The starting design is a nanobody modelled against a DUF4097 domain-containing protein from Oceanobacillus iheyensis, where its three CDR loops and part of its framework rest on a patch of strands and adjoining loops. Every structure here is a prediction, and all statements about binding are inferred from those structures, not measured.

Target sequence: MTFDDVVGNITGKTKAGQITFANDHIDQSIQLETGHGKIVLETEQNPANAEFDVQTGSGKIDILGQYTGNTVIGNGENLIKLKTGAGSITIY

Starting nanobody: QVQLVESGGGLVQAGGSLRLSCAASGFTISNSYSHWYRQAPGKEREWVAAILDSGGSTHYADSVKGRFTISRDNAKNTVYLQMNSLKPEDTAVYYCNVRRILSDGDLADYWGQGTQVTVSS

Residues are numbered sequentially along each chain, without antibody-specific numbering. The nanobody's Tyr33 lies against target Glu51, Asp53 and Leu79, while its His35 and Arg99 make polar contacts with Glu51. CDR2 reaches target Asp53, Gln55, Asn70, Val72 and Lys81, and CDR3 covers target Gln31 and Leu79. Framework residues Tyr37 and Trp47 hydrogen-bond to target Asn75. All mutations are in the nanobody, and each step is compared with the working design, the best one so far.

Step 1 combines Tyr33 to Gly, Ser57 to Asn, Arg99 to Ile and Leu107 to Ala, and is predicted to be strongly deleterious. The variant has no reliable pose, so only the old contacts can be read. Glycine cannot replace the ring and hydroxyl that engaged target Asp53, isoleucine cannot form the salt bridge to target Glu51, and alanine offers less to target Leu79. Asparagine also alters the hydrogen-bond partner of target Asn70. Any of these could contribute.

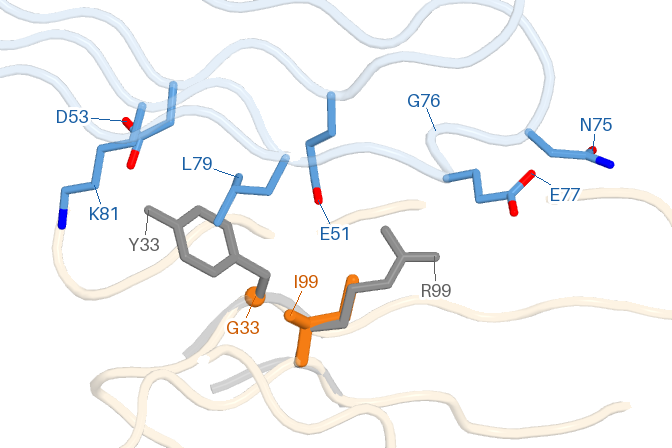
Arg99 to Ile and Tyr33 to Gly, overlaid on the earlier pose near target Glu51, Asp53 and Leu79, with old side chains gray, new ones orange and target residues blue. Each close-up shows one of several predicted models, with close polar atoms joined by dashes; the discussion ignores those that don't recur across predictions.

Step 2 pairs Ile101 to Gln with Gly105 to Met, and predicted affinity is much lower. No convincing complex emerges. Ile101 lay against target Gln31 and Leu79, a contact that polar glutamine may suit less well. Gly105 bonded to Gln31 through its backbone, and adding a side chain could disfavor the loop shape that allows this.

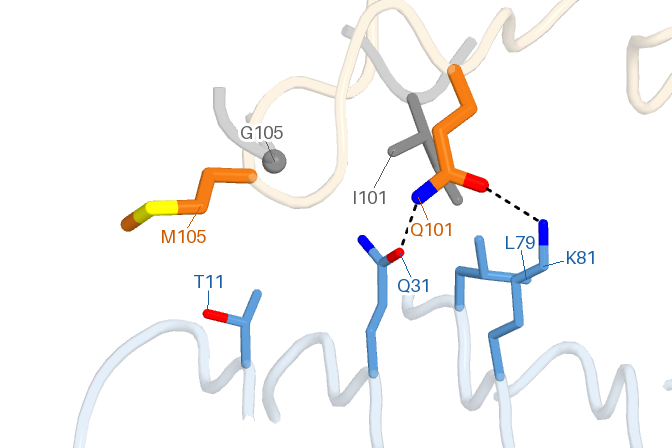
Ile101 to Gln and Gly105 to Met, with target Gln31, Leu79 and Lys81.

In step 3, Ser54 to Arg and Arg99 to Glu are predicted to diminish binding sharply, leaving the placement uncertain. The charge reversal would put a carboxylate beside target Glu51 and Glu77, probably turning attraction into repulsion. Arginine may also be too large for the spot where Ser54 hydrogen-bonded to target Asp53 and Gln55.

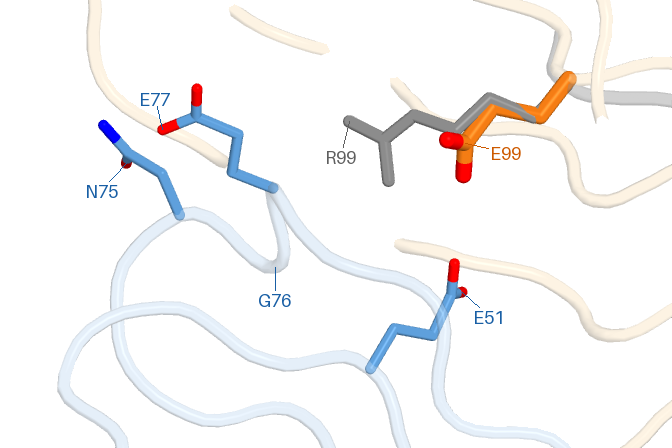
Arg99 to Glu, overlaid on the earlier pose near target Glu51, Gly76 and Glu77.

Step 4 brings Tyr33 to Ile, Asp53 to Ser, Ser57 to Lys and Ile101 to Thr, a set predicted to be highly damaging. The model finds no dependable pose. Isoleucine lacks the hydroxyl that bonded to target Asp53. Serine at nanobody position 53 removes a clash of charges with that same aspartate, but also a salt bridge to target Lys81. Long lysine and smaller, polar threonine may disturb the contacts with target Asn70 and Leu79, respectively.

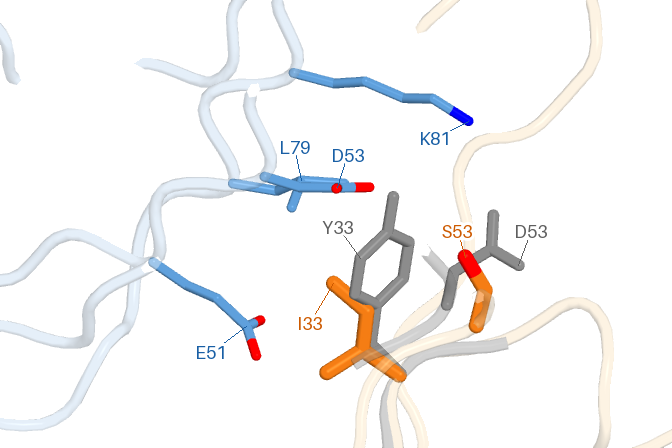
Tyr33 to Ile and Asp53 to Ser, overlaid on the earlier pose near target Glu51, Asp53 and Lys81.

Step 5 introduces Leu52 to Ile, Asp53 to Leu, Ile101 to Leu and Ala108 to Ser, which together are predicted to be beneficial. Ile52 keeps the contacts with target Glu51, Asp53 and Asn70. Leu53 gives up the salt bridge to target Lys81 and only grazes target Asp53, but no longer sets a negative charge against it. Leu101 rests on Lys81 instead of target Gln31 and Leu79, and position 108 stays clear of the target.

Elsewhere, the nanobody's Ser54 gains a backbone hydrogen bond to target Asn70, while its Tyr37 and Arg99 lose packing against target Asn75 and Glu77. Charge relief may help, though it cannot be the whole story, since step 4 also removed that aspartate. All four mutations enter the working design.

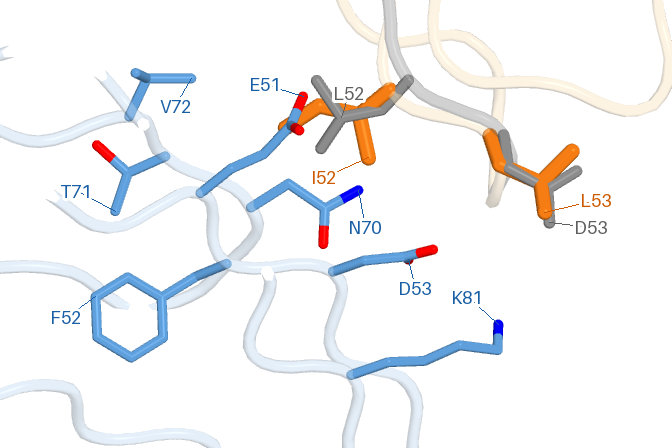
Leu52 to Ile and Asp53 to Leu, with target Glu51, Asp53, Asn70 and Lys81.

With Ile52 to Tyr, Arg99 to Ser, Leu101 to Phe and Gly105 to Ala in step 6, predicted affinity is far lower and the pose is unresolved. Aromatic rings may crowd the places where Ile52 met target Glu51, Asp53 and Asn70 and where Leu101 met target Lys81. Serine cannot keep the salt bridge to Glu51, and alanine may strain the backbone that bonded to target Gln31.

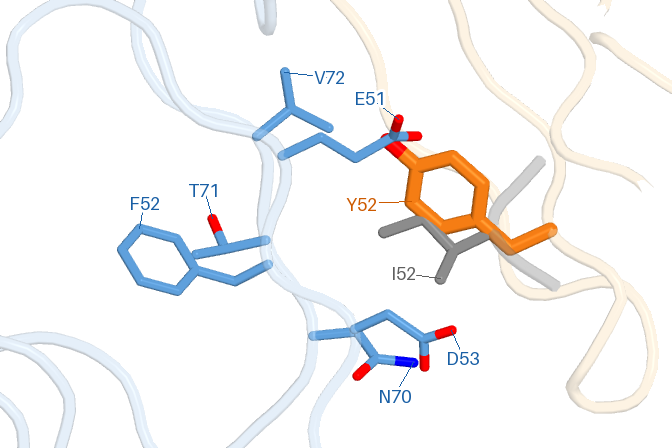
Ile52 to Tyr, overlaid on the earlier pose near target Glu51, Asp53 and Asn70.

Step 7 makes Tyr33 to Asn, Leu53 to Trp, Leu101 to Val and Leu107 to Arg, and is predicted to be severely deleterious. No trustworthy arrangement is found. Asparagine can hydrogen-bond but lacks tyrosine's reach and broad face. Tryptophan adds bulk beside target Asp53, valine shortens the side chain that met target Lys81, and arginine brings charge to a nonpolar contact with target Leu79.

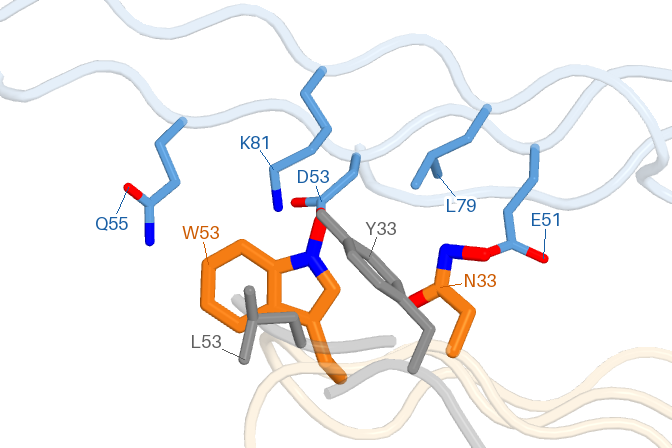
Tyr33 to Asn and Leu53 to Trp, with target Glu51, Asp53, Leu79 and Lys81.

The CDR2 mutations of step 8, Ser57 to His and His59 to Ser, are predicted to diminish binding greatly. Both original residues touched target Asn70, serine by a hydrogen bond and histidine by packing. The variant cannot be placed with confidence, which suggests that the small hydroxyl and the ring are not interchangeable here.

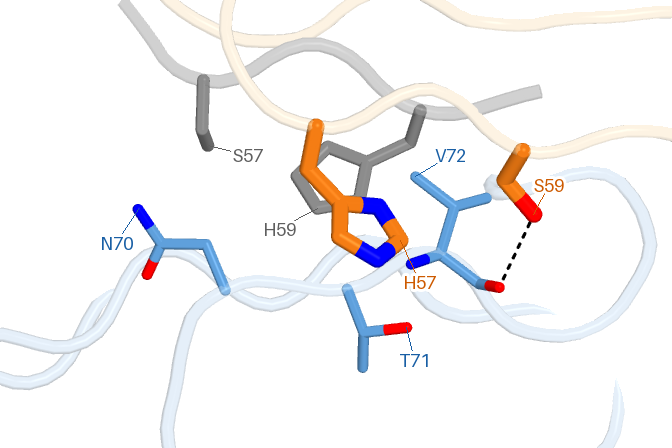
Ser57 to His and His59 to Ser, with target Asn70, Thr71 and Val72.

Step 9 combines Ser54 to Gly, Arg100 to Glu, Leu102 to Gly and Asp106 to Ser, and is predicted to boost binding. Ser54 had hydrogen-bonded to target Asp53, Gln55 and Asn70. Gly54 lets go of Gln55 and bonds to the other two through its backbone, perhaps because glycine lets the loop settle close. The three CDR3 positions have no persistent target contact before or after, so any effect of theirs is probably indirect. The working design takes all four.

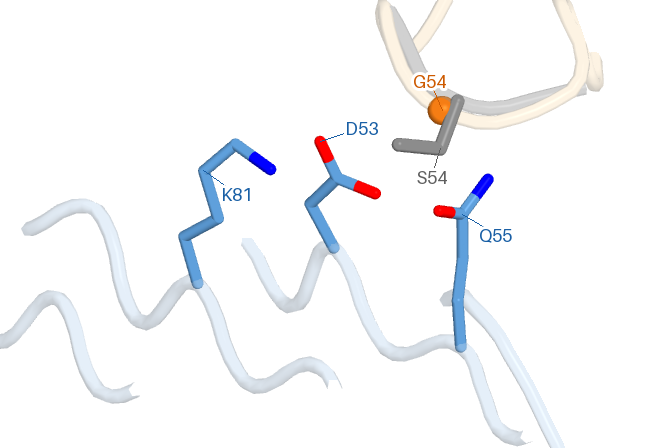
Ser54 to Gly, with target Asp53, Gln55 and Lys81.

In step 10, His35 to Lys with Ser57 to His is predicted to be very damaging, and gives no credible pose. Lysine might seem a good partner for target Glu51, but His35 both hydrogen-bonded to it and lay against it, a fit that a flexible chain may not reproduce. Histidine at 57, next to target Asn70, also appeared in step 8 and could account for the loss.

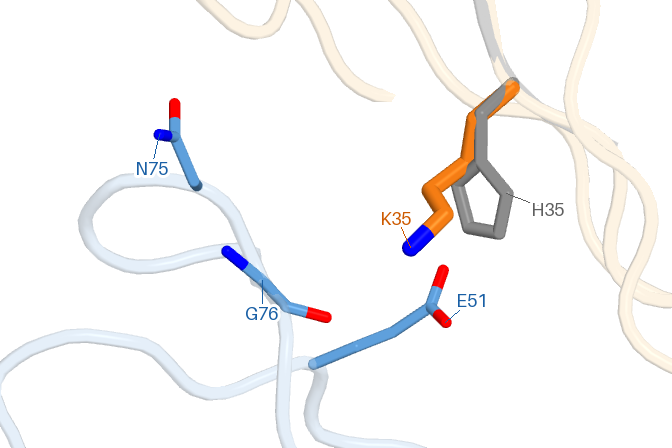
His35 to Lys, overlaid on the earlier pose near target Glu51, Asn75 and Gly76.

Step 11 makes Tyr33 to Phe, Leu53 to Gly, His59 to Phe and Leu101 to Thr, and predicted affinity is much lower. Here the new contacts can be read. Phe33 lies on target Glu51, Phe52, Asp53 and Val72, but has lost the hydrogen bond to Asp53 and the contact with target Leu79. Phe59 spreads from target Asn70 onto Thr71 and Val72, and Thr101 touches target Gln31 and hydrogen-bonds to target Lys81.

Meanwhile, the nanobody's Gly53 makes no lasting contact, its Gly54 loses both backbone bonds, and its Ile52 leaves target Glu51. The added contacts apparently do not make up for the lost ones.

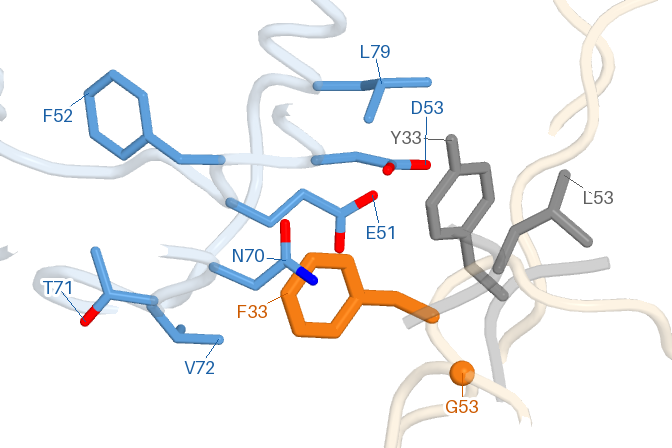
Tyr33 to Phe and Leu53 to Gly, with target Glu51, Phe52, Asp53, Val72 and Leu79.

Step 12 joins Tyr33 to Phe with Ile52 to Leu, Leu53 to Asn and Gly55 to Asp, and is predicted to be strongly deleterious, with no settled pose. Leucine at 52 made similar contacts in the starting design, so it is a less likely cause. Phenylalanine again lacks the hydroxyl for target Asp53. Nanobody positions 53 and 55 only brushed target Asp53 and Gln55, but the added aspartate may be unwelcome near this acidic strand.

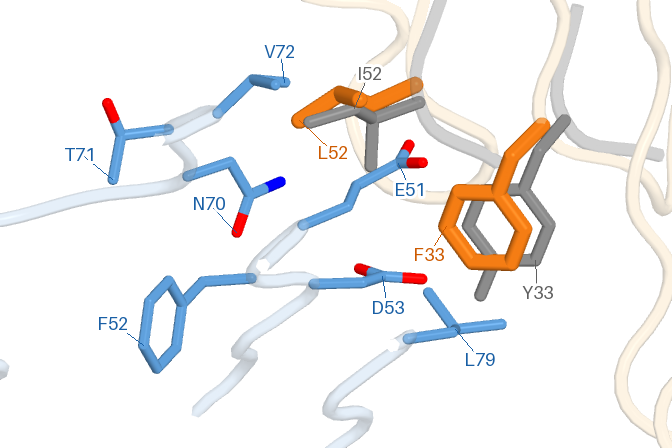
Ile52 to Leu and Tyr33 to Phe, with target Glu51, Asp53, Asn70 and Leu79.

Gly54 to Leu, Gly55 to Glu, His59 to Phe and Gly105 to Asn, in step 13, are predicted to diminish binding heavily. The model cannot position this variant reliably. Three glycines acquire side chains, which could distort the backbone bonds from position 54 to target Asp53 and Asn70 and from position 105 to target Gln31. Phenylalanine also makes the ring beside Asn70 nonpolar.

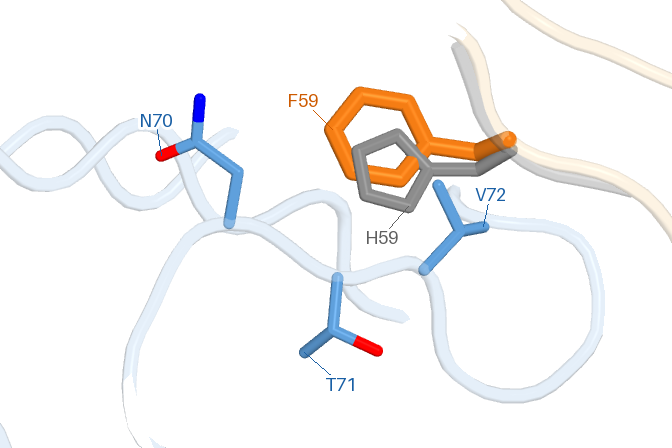
His59 to Phe, overlaid on the earlier pose near target Asn70, Thr71 and Val72.

Step 14 brings Gly54 to Ala, Ser57 to His, Arg99 to Gly and Leu101 to Trp, and is predicted to be highly damaging. The binding mode is left undefined. Glycine removes the side chain that paired with target Glu51 and reached target Gly76 and Glu77. The other mutations add bulk at contacts with target Asp53, Asn70 and Lys81, and their separate effects are unknown.

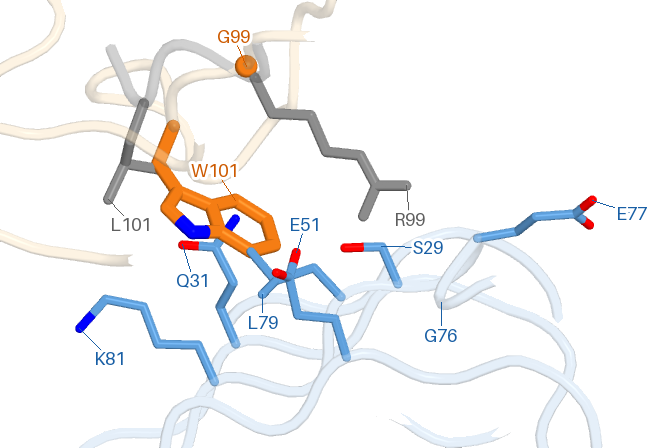
Leu101 to Trp and Arg99 to Gly, overlaid on the earlier pose near target Glu51, Glu77, Leu79 and Lys81.

Step 15 pairs Ser34 to Pro with Gly56 to Asp and is predicted to be advantageous. Neither position touches the target consistently, before or after, though the nanobody's Ile52 gains a contact with target Thr71. Proline might stiffen the backbone between the nanobody's Tyr33 and His35, but the contacts alone do not explain the gain. Both mutations join the working design.

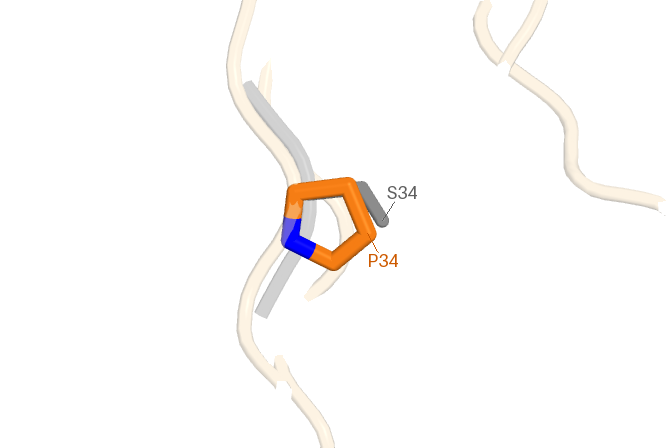
Ser34 to Pro, with no target residue close enough to be drawn.

In step 16, Ser57 to Gly and Leu107 to Phe are predicted to diminish binding substantially. Phe107 keeps the contact with target Leu79 and adds target Ser29, but Gly57 has no hydroxyl to bond with target Asn70. The nanobody's Gly54 also loses Asn70, while its Ile52 and Tyr33 lose target Thr71 and Glu51, respectively. CDR2 may have lost an anchor, or the larger ring may have shifted the fit.

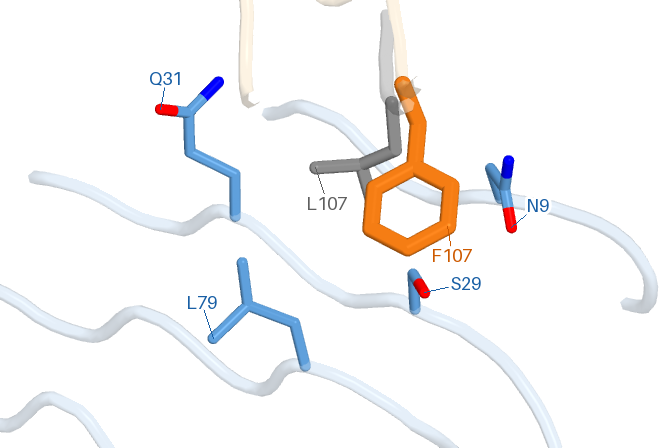
Leu107 to Phe, with target Ser29, Gln31 and Leu79.

The best design overall is that of step 15, which carries the mutations of steps 5, 9 and 15. Its interface is confidently modelled, and its predicted affinity is far higher than that of the starting design.

Final nanobody: QVQLVESGGGLVQAGGSLRLSCAASGFTISNSYPHWYRQAPGKEREWVAAIILGGDSTHYADSVKGRFTISRDNAKNTVYLQMNSLKPEDTAVYYCNVRELGSDGSLSDYWGQGTQVTVSS

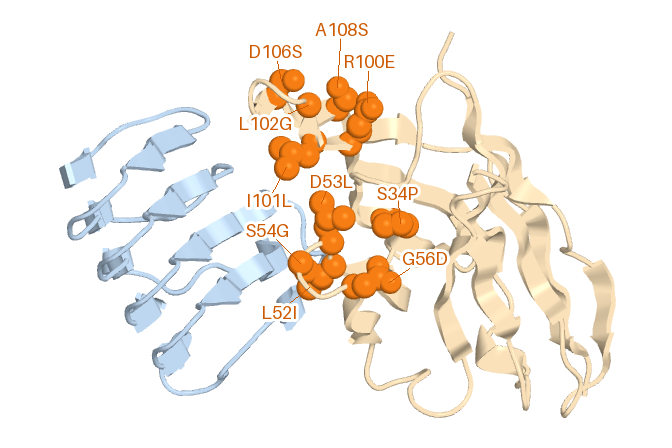
The whole final complex, with the target pale blue, the nanobody pale orange and side chains that differ from the start as orange spheres.

The predictions favor a nanobody that meets target Glu51 and Asp53 with hydrogen-bond donors and a positive charge: Tyr33 with both ring and hydroxyl, His35 and Arg99. In CDR2 they favor aliphatic Ile52, uncharged Leu53, and Gly54 with its backbone bonds, along with Ser57 and His59 against target Asn70. In CDR3, leucines at 101 and 107 suit target Lys81 and Leu79, and Gly105 bonds to target Gln31. Framework Tyr37 and Trp47 hold target Asn75, though neither is varied.

The predictions disfavor replacing Tyr33, Ser57, Arg99 or Gly105, placing acidic side chains directly against target Glu51 or Asp53, and adding large rings at nanobody positions 52, 53, 101 or 107. Because every step changes several residues, these preferences are patterns across combinations, and no single mutation's effect is isolated.